# Minibinder substitutions at the interface with a phage protein

The target was a phage protein.

Target sequence: MRDDQIEKEIQAKGLNSPRLTPDAIDEWIVGEQYHRFPNTTTTVCCLSLKNGFNVTADSACVSPENFDEEIGRQVARDKAKGKVWELEGYRLKQALHEGRMTEAGGD

Starting binder sequence: SEEKEAKDALLLEYAQYMAKNMMEAVEYYKEFLIFREDIISYIESEMERVERMLEKYQEYPKAYEFLEEWYEELEEILEEVQ

A model of the two together, with the target as the first chain:
Amino acid sequence: MRDDQIEKEIQAKGLNSPRLTPDAIDEWIVGEQYHRFPNTTTTVCCLSLKNGFNVTADSACVSPENFDEEIGRQVARDKAKGKVWELEGYRLKQALHEGRMTEAGGD
Amino acid sequence: SEEKEAKDALLLEYAQYMAKNMMEAVEYYKEFLIFREDIISYIESEMERVERMLEKYQEYPKAYEFLEEWYEELEEILEEVQ
């Protein structure tokens, strides 16, 4: 497949407008909420996306006396952000699949 | 101490998730030629973040060692995508 055909497919699907950068993913995130369950080291992060979808993840520390709340929040947030990346990867692959189904009909 | 060891383990977990997220992003960027500048910028930002963590967390040997190795891996990935 020629490179200009690949570029044309990407542009036709609008894939070049939202960028896959740390900044682009952060622009999709419109809310961050945290909850630490009392008397535990379990911290849950909930990321709210522009389209209304919510992604959650959690962190925990084995030793409650040594728990660092800021790092716990950062671990939970990064786990949740990884799920956002996974969702974006699925979306991009699905868009490409749909384009190939259309092209296969004309192949 | 046990306190320091516990924080070291938590920092190591954080660093491992940073690396996992970057590797997933690199995988997706390789499928799309138009995003090459974006992946380069992402790798460079990660290297800056790792440098700051290395300065902050010198006393946490497991996390520090992982971050040093990850920085070297990021340099290799950056050369590959250029």

All structures and binding effects described here were predicted by computation, and none was measured in a laboratory.

## Helix 1, helix 2 and the loop between them

The first candidate carried D38R in helix 2 of the binder. The starting design could not be placed reliably on the target, so the partners of D38 were unknown. Relative to this parent sequence, D38R was predicted to bind worse. Its placement was also uncertain, leaving no contacts to explain the result, and it was dropped.

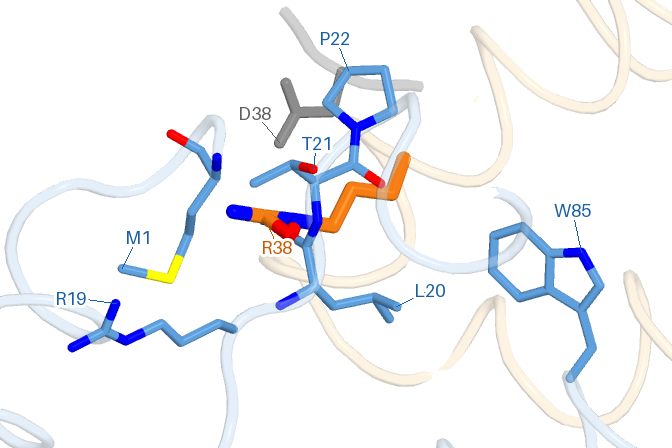
D38R, with the old side chain in gray, the new one in orange, and target residues including R19, T21 and P22 in blue. Throughout, dashed lines are the polar contacts of just the one model drawn; the description keeps to bonds found in a majority of the models.

The next candidate combined Y28R in helix 1 with I34N in the following loop, again at positions with no known partners. The pair gave a predicted loss of affinity and was set aside. No dependable binding mode emerged, and neither substitution could be blamed individually.

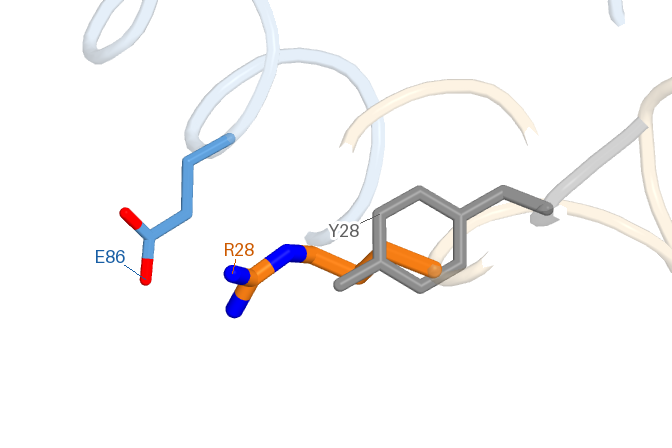
Y28R and target E86, with the old binder laid onto the new pose.

Y17V replaced a helix 1 tyrosine whose contacts were likewise undefined. Compared with the parent sequence, it produced much tighter predicted binding. The binder now had a defined position, with V17 resting against target D78 and K79. A compact valine plausibly fitted against the carbon portions of these side chains where a bulky ring could not. This candidate became the parent sequence.

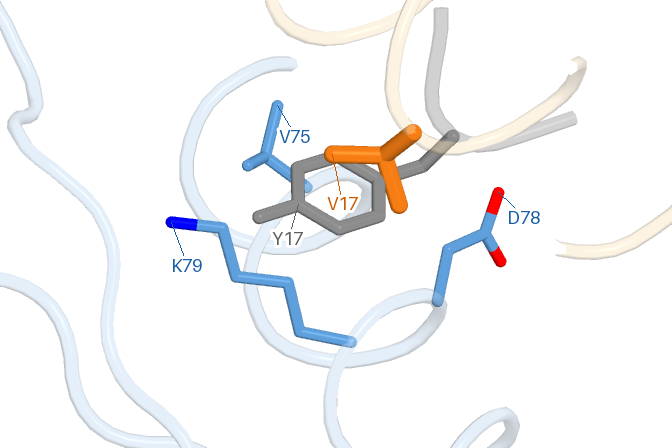
Y17V with target V75, D78 and K79.

A6M and Y29Q were made together, near opposite ends of helix 1. A6 had no regular partner, while Y29 lay against target R2 and shared a backbone hydrogen bond with it. The model estimated that the pair diminished binding, so neither was kept. M6 reached target S63, but Q29 held no lasting contact. Binder Y28 and F32 also lost hydrogen bonds to target W85 and R19, respectively. New contacts elsewhere, including a salt bridge from binder D38 to target R19, apparently did not offset the losses around the loop.

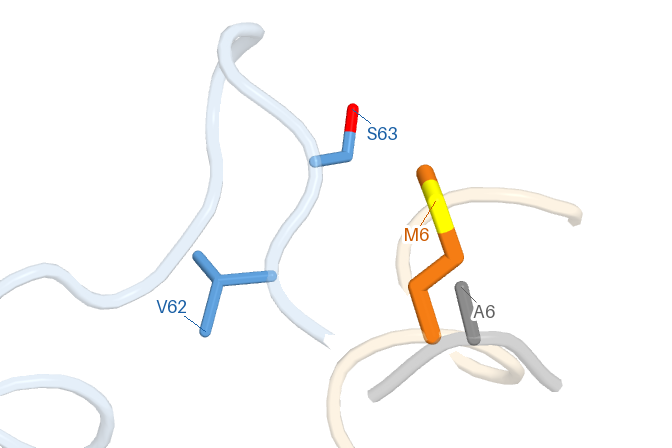
A6M with target V62 and S63.

I34V shortened a loop residue that touched target L20 and W85 and made a backbone hydrogen bond to target R2. The candidate was expected to bind worse than the parent sequence, and I34 stayed. V34 made a backbone hydrogen bond to target R19 instead and touched neither hydrophobic partner, while binder Y29 left target R2. The extra carbon of isoleucine may have been needed to reach the nonpolar patch.

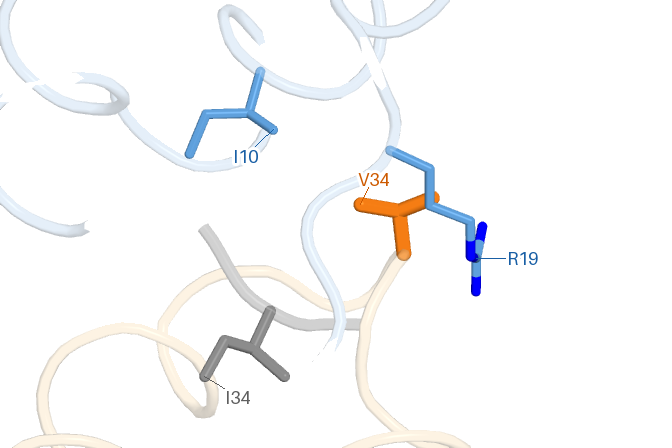
I34V with target I10 and R19, the old binder overlaid on the new pose.

## The early and middle turns of helix 1

M18R put a positive charge in place of a binder methionine that had no consistent contact with the target. The result was a predicted gain in affinity. R18 formed a salt bridge with target D78, while binder R49 lost its own bridge to that residue. Position 18, next to V17, was probably the better place from which to pair with this aspartate. M18R joined Y17V in the parent sequence.

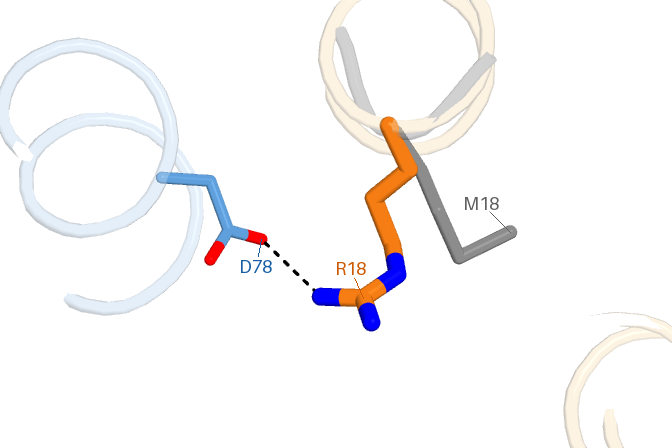
M18R with target D78.

D8E lengthened an acidic binder side chain that had no stable partner on the target. It produced much looser computed binding than the parent sequence and was discarded. E8 found no partner either, but the binder shifted, and its L33 lost both the backbone hydrogen bond with target L20 and its contact with target K93. Nothing in the contacts at position 8 explained so large an effect.

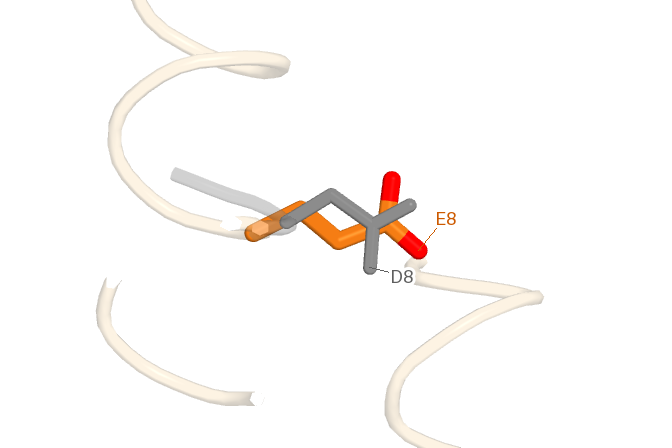
D8E, with no target residue close enough to be drawn.

A19F and E24L were tried as a pair. Binder A19 did not engage the target, and E24 sat near the like charge of target E86. By the model's estimate, binding hardly changed, and the parent sequence was retained. F19 remained unengaged, while L24 settled against target W85 and E86. The binder moved, bringing its F32 onto target L92, K93 and L96 but breaking the links from its L33 and I34 to target L20. Relief of charge repulsion may have been cancelled by this rearrangement of the loop.

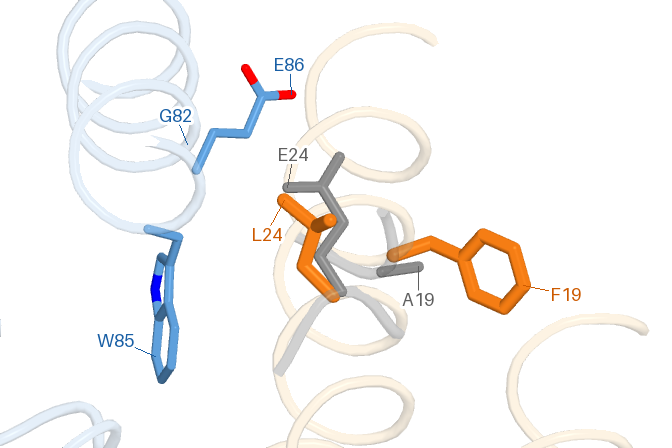
E24L and A19F with target G82, W85 and E86.

L10T placed a smaller, polar residue where leucine had rested on target I71 and G72. Relative to the parent sequence, it was predicted to bind far worse and was not kept. T10 touched target C61 and I71 in a shifted complex, and the binder's L33 and I34 lost their hold on target L20. Threonine offers less nonpolar surface and favors a helix less than leucine does, and either difference could have mattered.

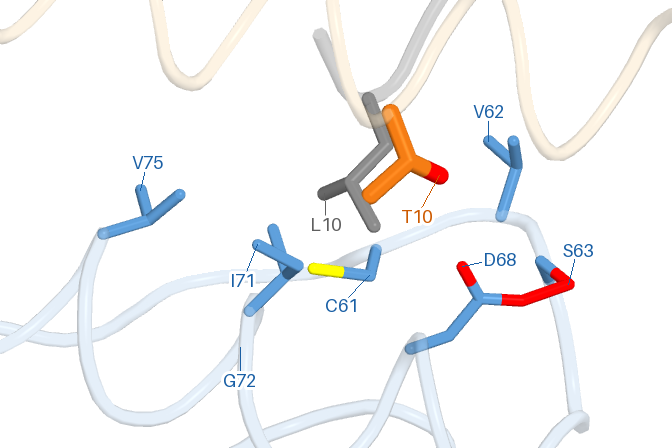
L10T with nearby target residues including C61, I71 and G72.

Y14M removed a binder ring that lay across target I71, Q74 and V75. This variant showed a predicted loss of affinity, so Y14 stayed. M14 kept the contacts with Q74 and V75 but not I71, and as the binder shifted, its Y28 came off target L20 and W85. The broad, rigid ring probably covered this stretch of target helix better than a flexible methionine could.

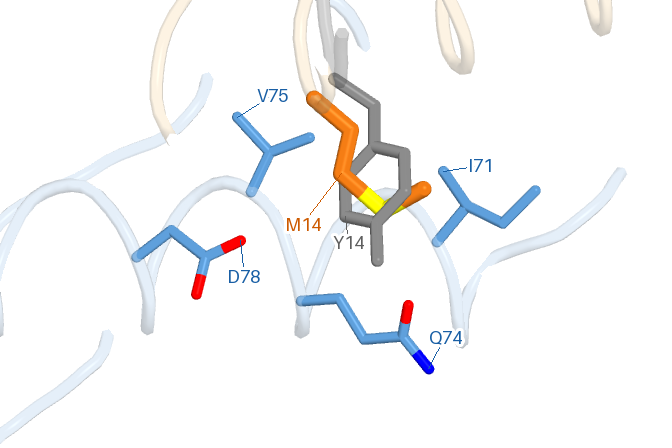
Y14M with target I71, Q74, V75 and D78.

## Toward the ends of helix 1

E31D shortened the binder glutamate that formed a salt bridge with target K93. Modelled binding was much looser than for the parent sequence, and the substitution was rejected. D31 had no lasting partner, and in the altered complex binder Y28 no longer lay against target L20 and W85. With the charge unchanged, the likely problem was that aspartate could not reach the lysine.

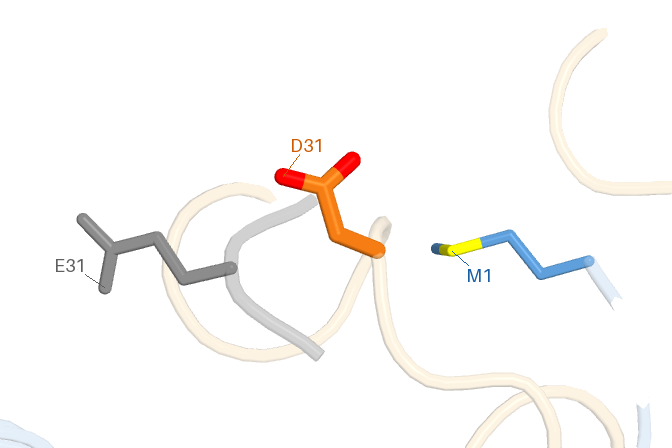
E31D and target M1, with the old binder superimposed on the new pose.

Y29F took the hydroxyl off a binder tyrosine that only grazed target R2 in this parent sequence. The model estimated that binding fell sharply, and Y29 was retained. The binder repositioned so that F29 lay on target L20 and W85, which Y28 vacated. The more hydrophobic ring may have competed with its neighbor for that patch. Since glutamine had also lost the R2 contact, albeit alongside A6M, the position seemed to suit a ring with a polar tip.

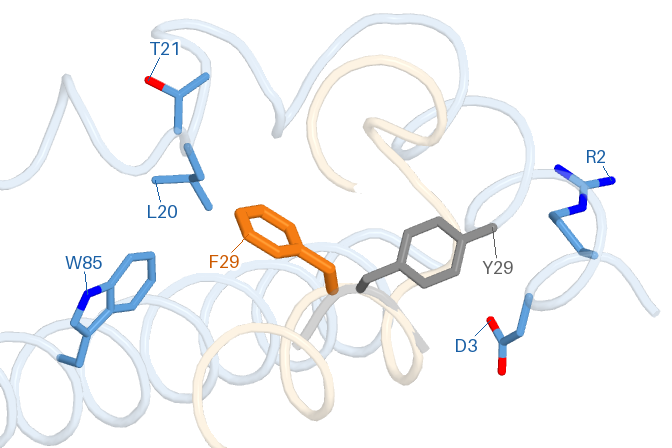
Y29F with target R2, D3, L20, T21 and W85.

Another candidate combined E2Y and E24I. Binder E2 had no regular target contact, and E24 still sat near target E86. Relative to the parent sequence, the pair was predicted to bind better, and both were carried forward. Y2 found no consistent partner, whereas I24 lay against target W85, with the other contacts preserved. Trading charge repulsion for hydrophobic contact was a plausible reason, but no candidate tested E24I alone, so the gain belonged to the pair.

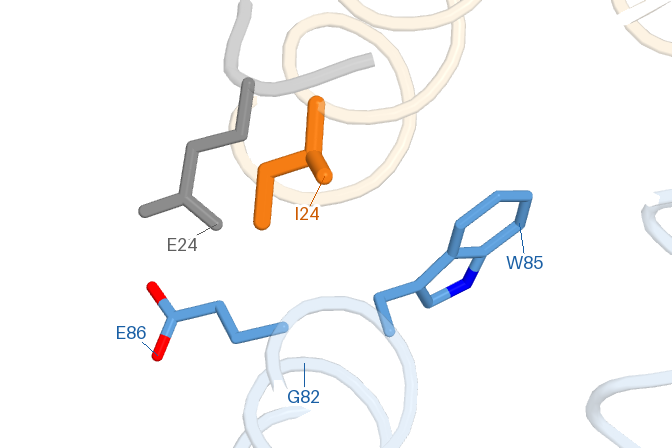
E24I with target G82, W85 and E86.

Y2M then replaced the new tyrosine, which had no stable contact with the target. It brought a large predicted loss of affinity, and Y2 stayed. M2 was equally unengaged, yet the distant binder residues F32 and L33 lost their backbone hydrogen bonds to target R19 and L20. Local contacts did not explain this, and the result cautioned against treating Y2 as a bystander in the preceding pair.

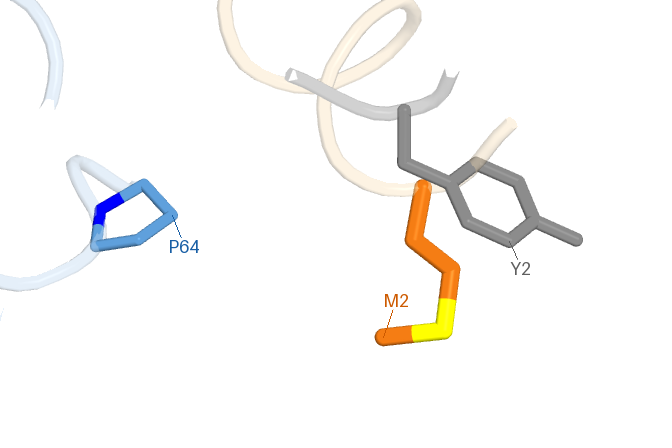
Y2M with target P64.

## The loop and the start of helix 2

L33M altered the binder residue whose backbone paired with that of target L20 and whose side chain touched target K93. Compared with the parent sequence, it produced roughly equivalent predicted binding and was not adopted. M33 kept both interactions and also reached target G89 and L92. The added contacts brought no evident benefit, which suggested that either nonpolar side chain would serve while the backbone stayed in place.

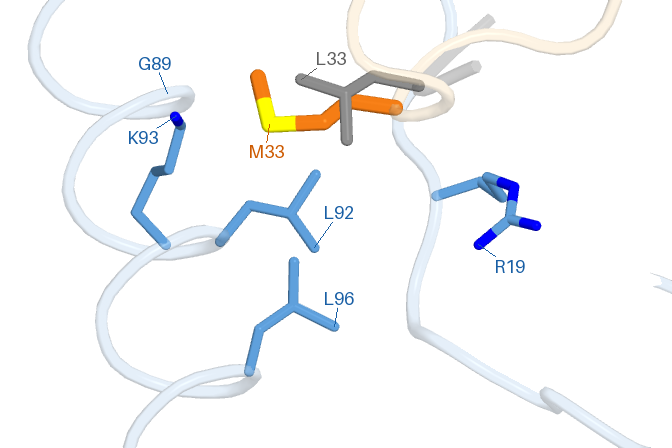
L33M with target R19, G89, L92, K93 and L96.

I34L in the loop was paired with D38G in helix 2. I34 had rested on target L20 and W85, while D38 only brushed target T21 and P22. The model estimated that the pair greatly diminished binding, and it was dropped. L34 just skimmed L20, G38 had no partner, and the displaced loop lost its backbone hydrogen bonds to target R19 and L20. Leucine's different branching may have spoiled the fit, or glycine may have loosened the helix, but the two effects could not be separated.

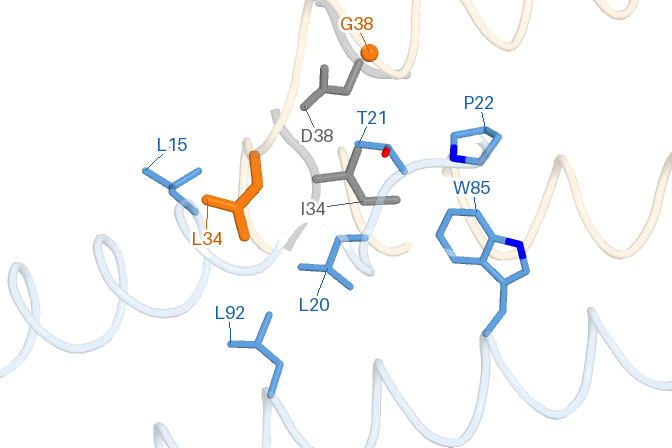
I34L and D38G with target residues including L20, T21, P22 and W85.

D38N removed the charge from the same binder aspartate, at the fringe of target T21 and P22. It was expected to bind far worse than the parent sequence and was not kept. N38 lay against T21, but the binder shifted and lost the hydrogen bonds made by its Y28, F32 and L33. Every candidate replacing D38 had fared worse, so the aspartate may have helped shape the loop, perhaps by stabilizing the start of helix 2, where negative charge is often favorable.

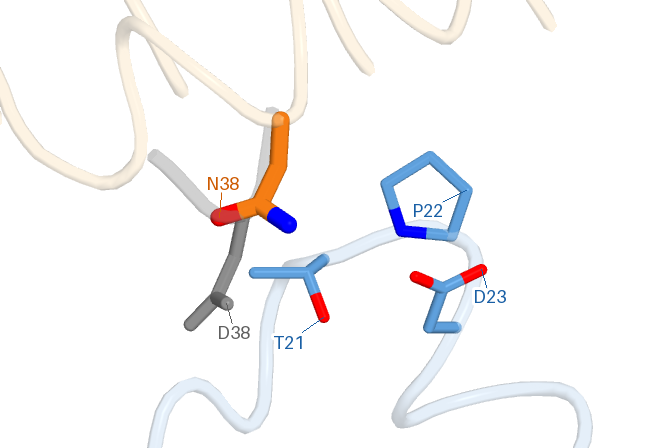
D38N with target T21, P22 and D23.

## The whole interface

The best design overall carried E2Y, Y17V, M18R and E24I. It had a confidently modelled interface and was predicted to bind far better than the starting design.

Final binder sequence: SYEKEAKDALLLEYAQVRAKNMMIAVEYYKEFLIFREDIISYIESEMERVERMLEKYQEYPKAYEFLEEWYEELEEILEEVQ

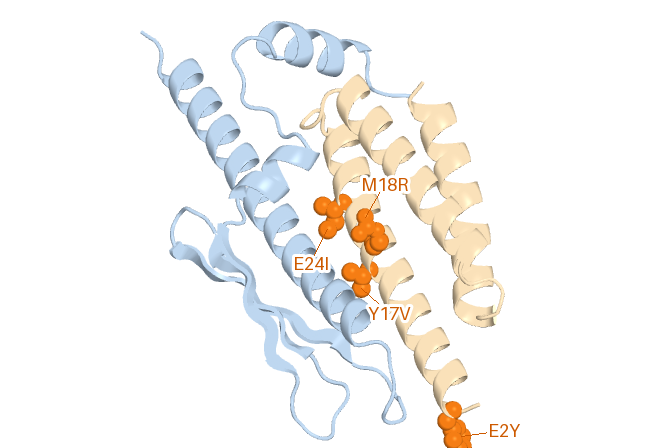
The final complex, with the target in pale blue, the binder in pale orange, and side chains that differ from the start as orange spheres.

Along binder helix 1, the predictions favored nonpolar side chains of suitable size against the target helix running from I71 to K79: leucine at position 10, an aromatic ring at 14 and a compact valine at 17. Charged residues flanked this strip, with binder K7, E13 and R18 pairing with target D68, K79 and D78, respectively. Further along, binder position 31 appeared to need the full reach of glutamate to meet target K93.

A second patch centered on target W85, which was covered by binder I24, A25, Y28, I34 and Y42. Here the predictions favored tyrosines at binder positions 28 and 29, leucine or methionine at 33 and isoleucine at 34, with the loop hydrogen bonded to target R19 and L20. The backbone bond between binder L33 and target L20 disappeared in every large predicted loss, although one candidate lost it and still held level.

The predictions argued against shortening the side chains at binder positions 10, 31 and 34, placing a bulky ring at 17, removing the hydroxyl at 29 or replacing D38. They also favored keeping binder Y2 and D8, so a position without a target contact was not necessarily free to change.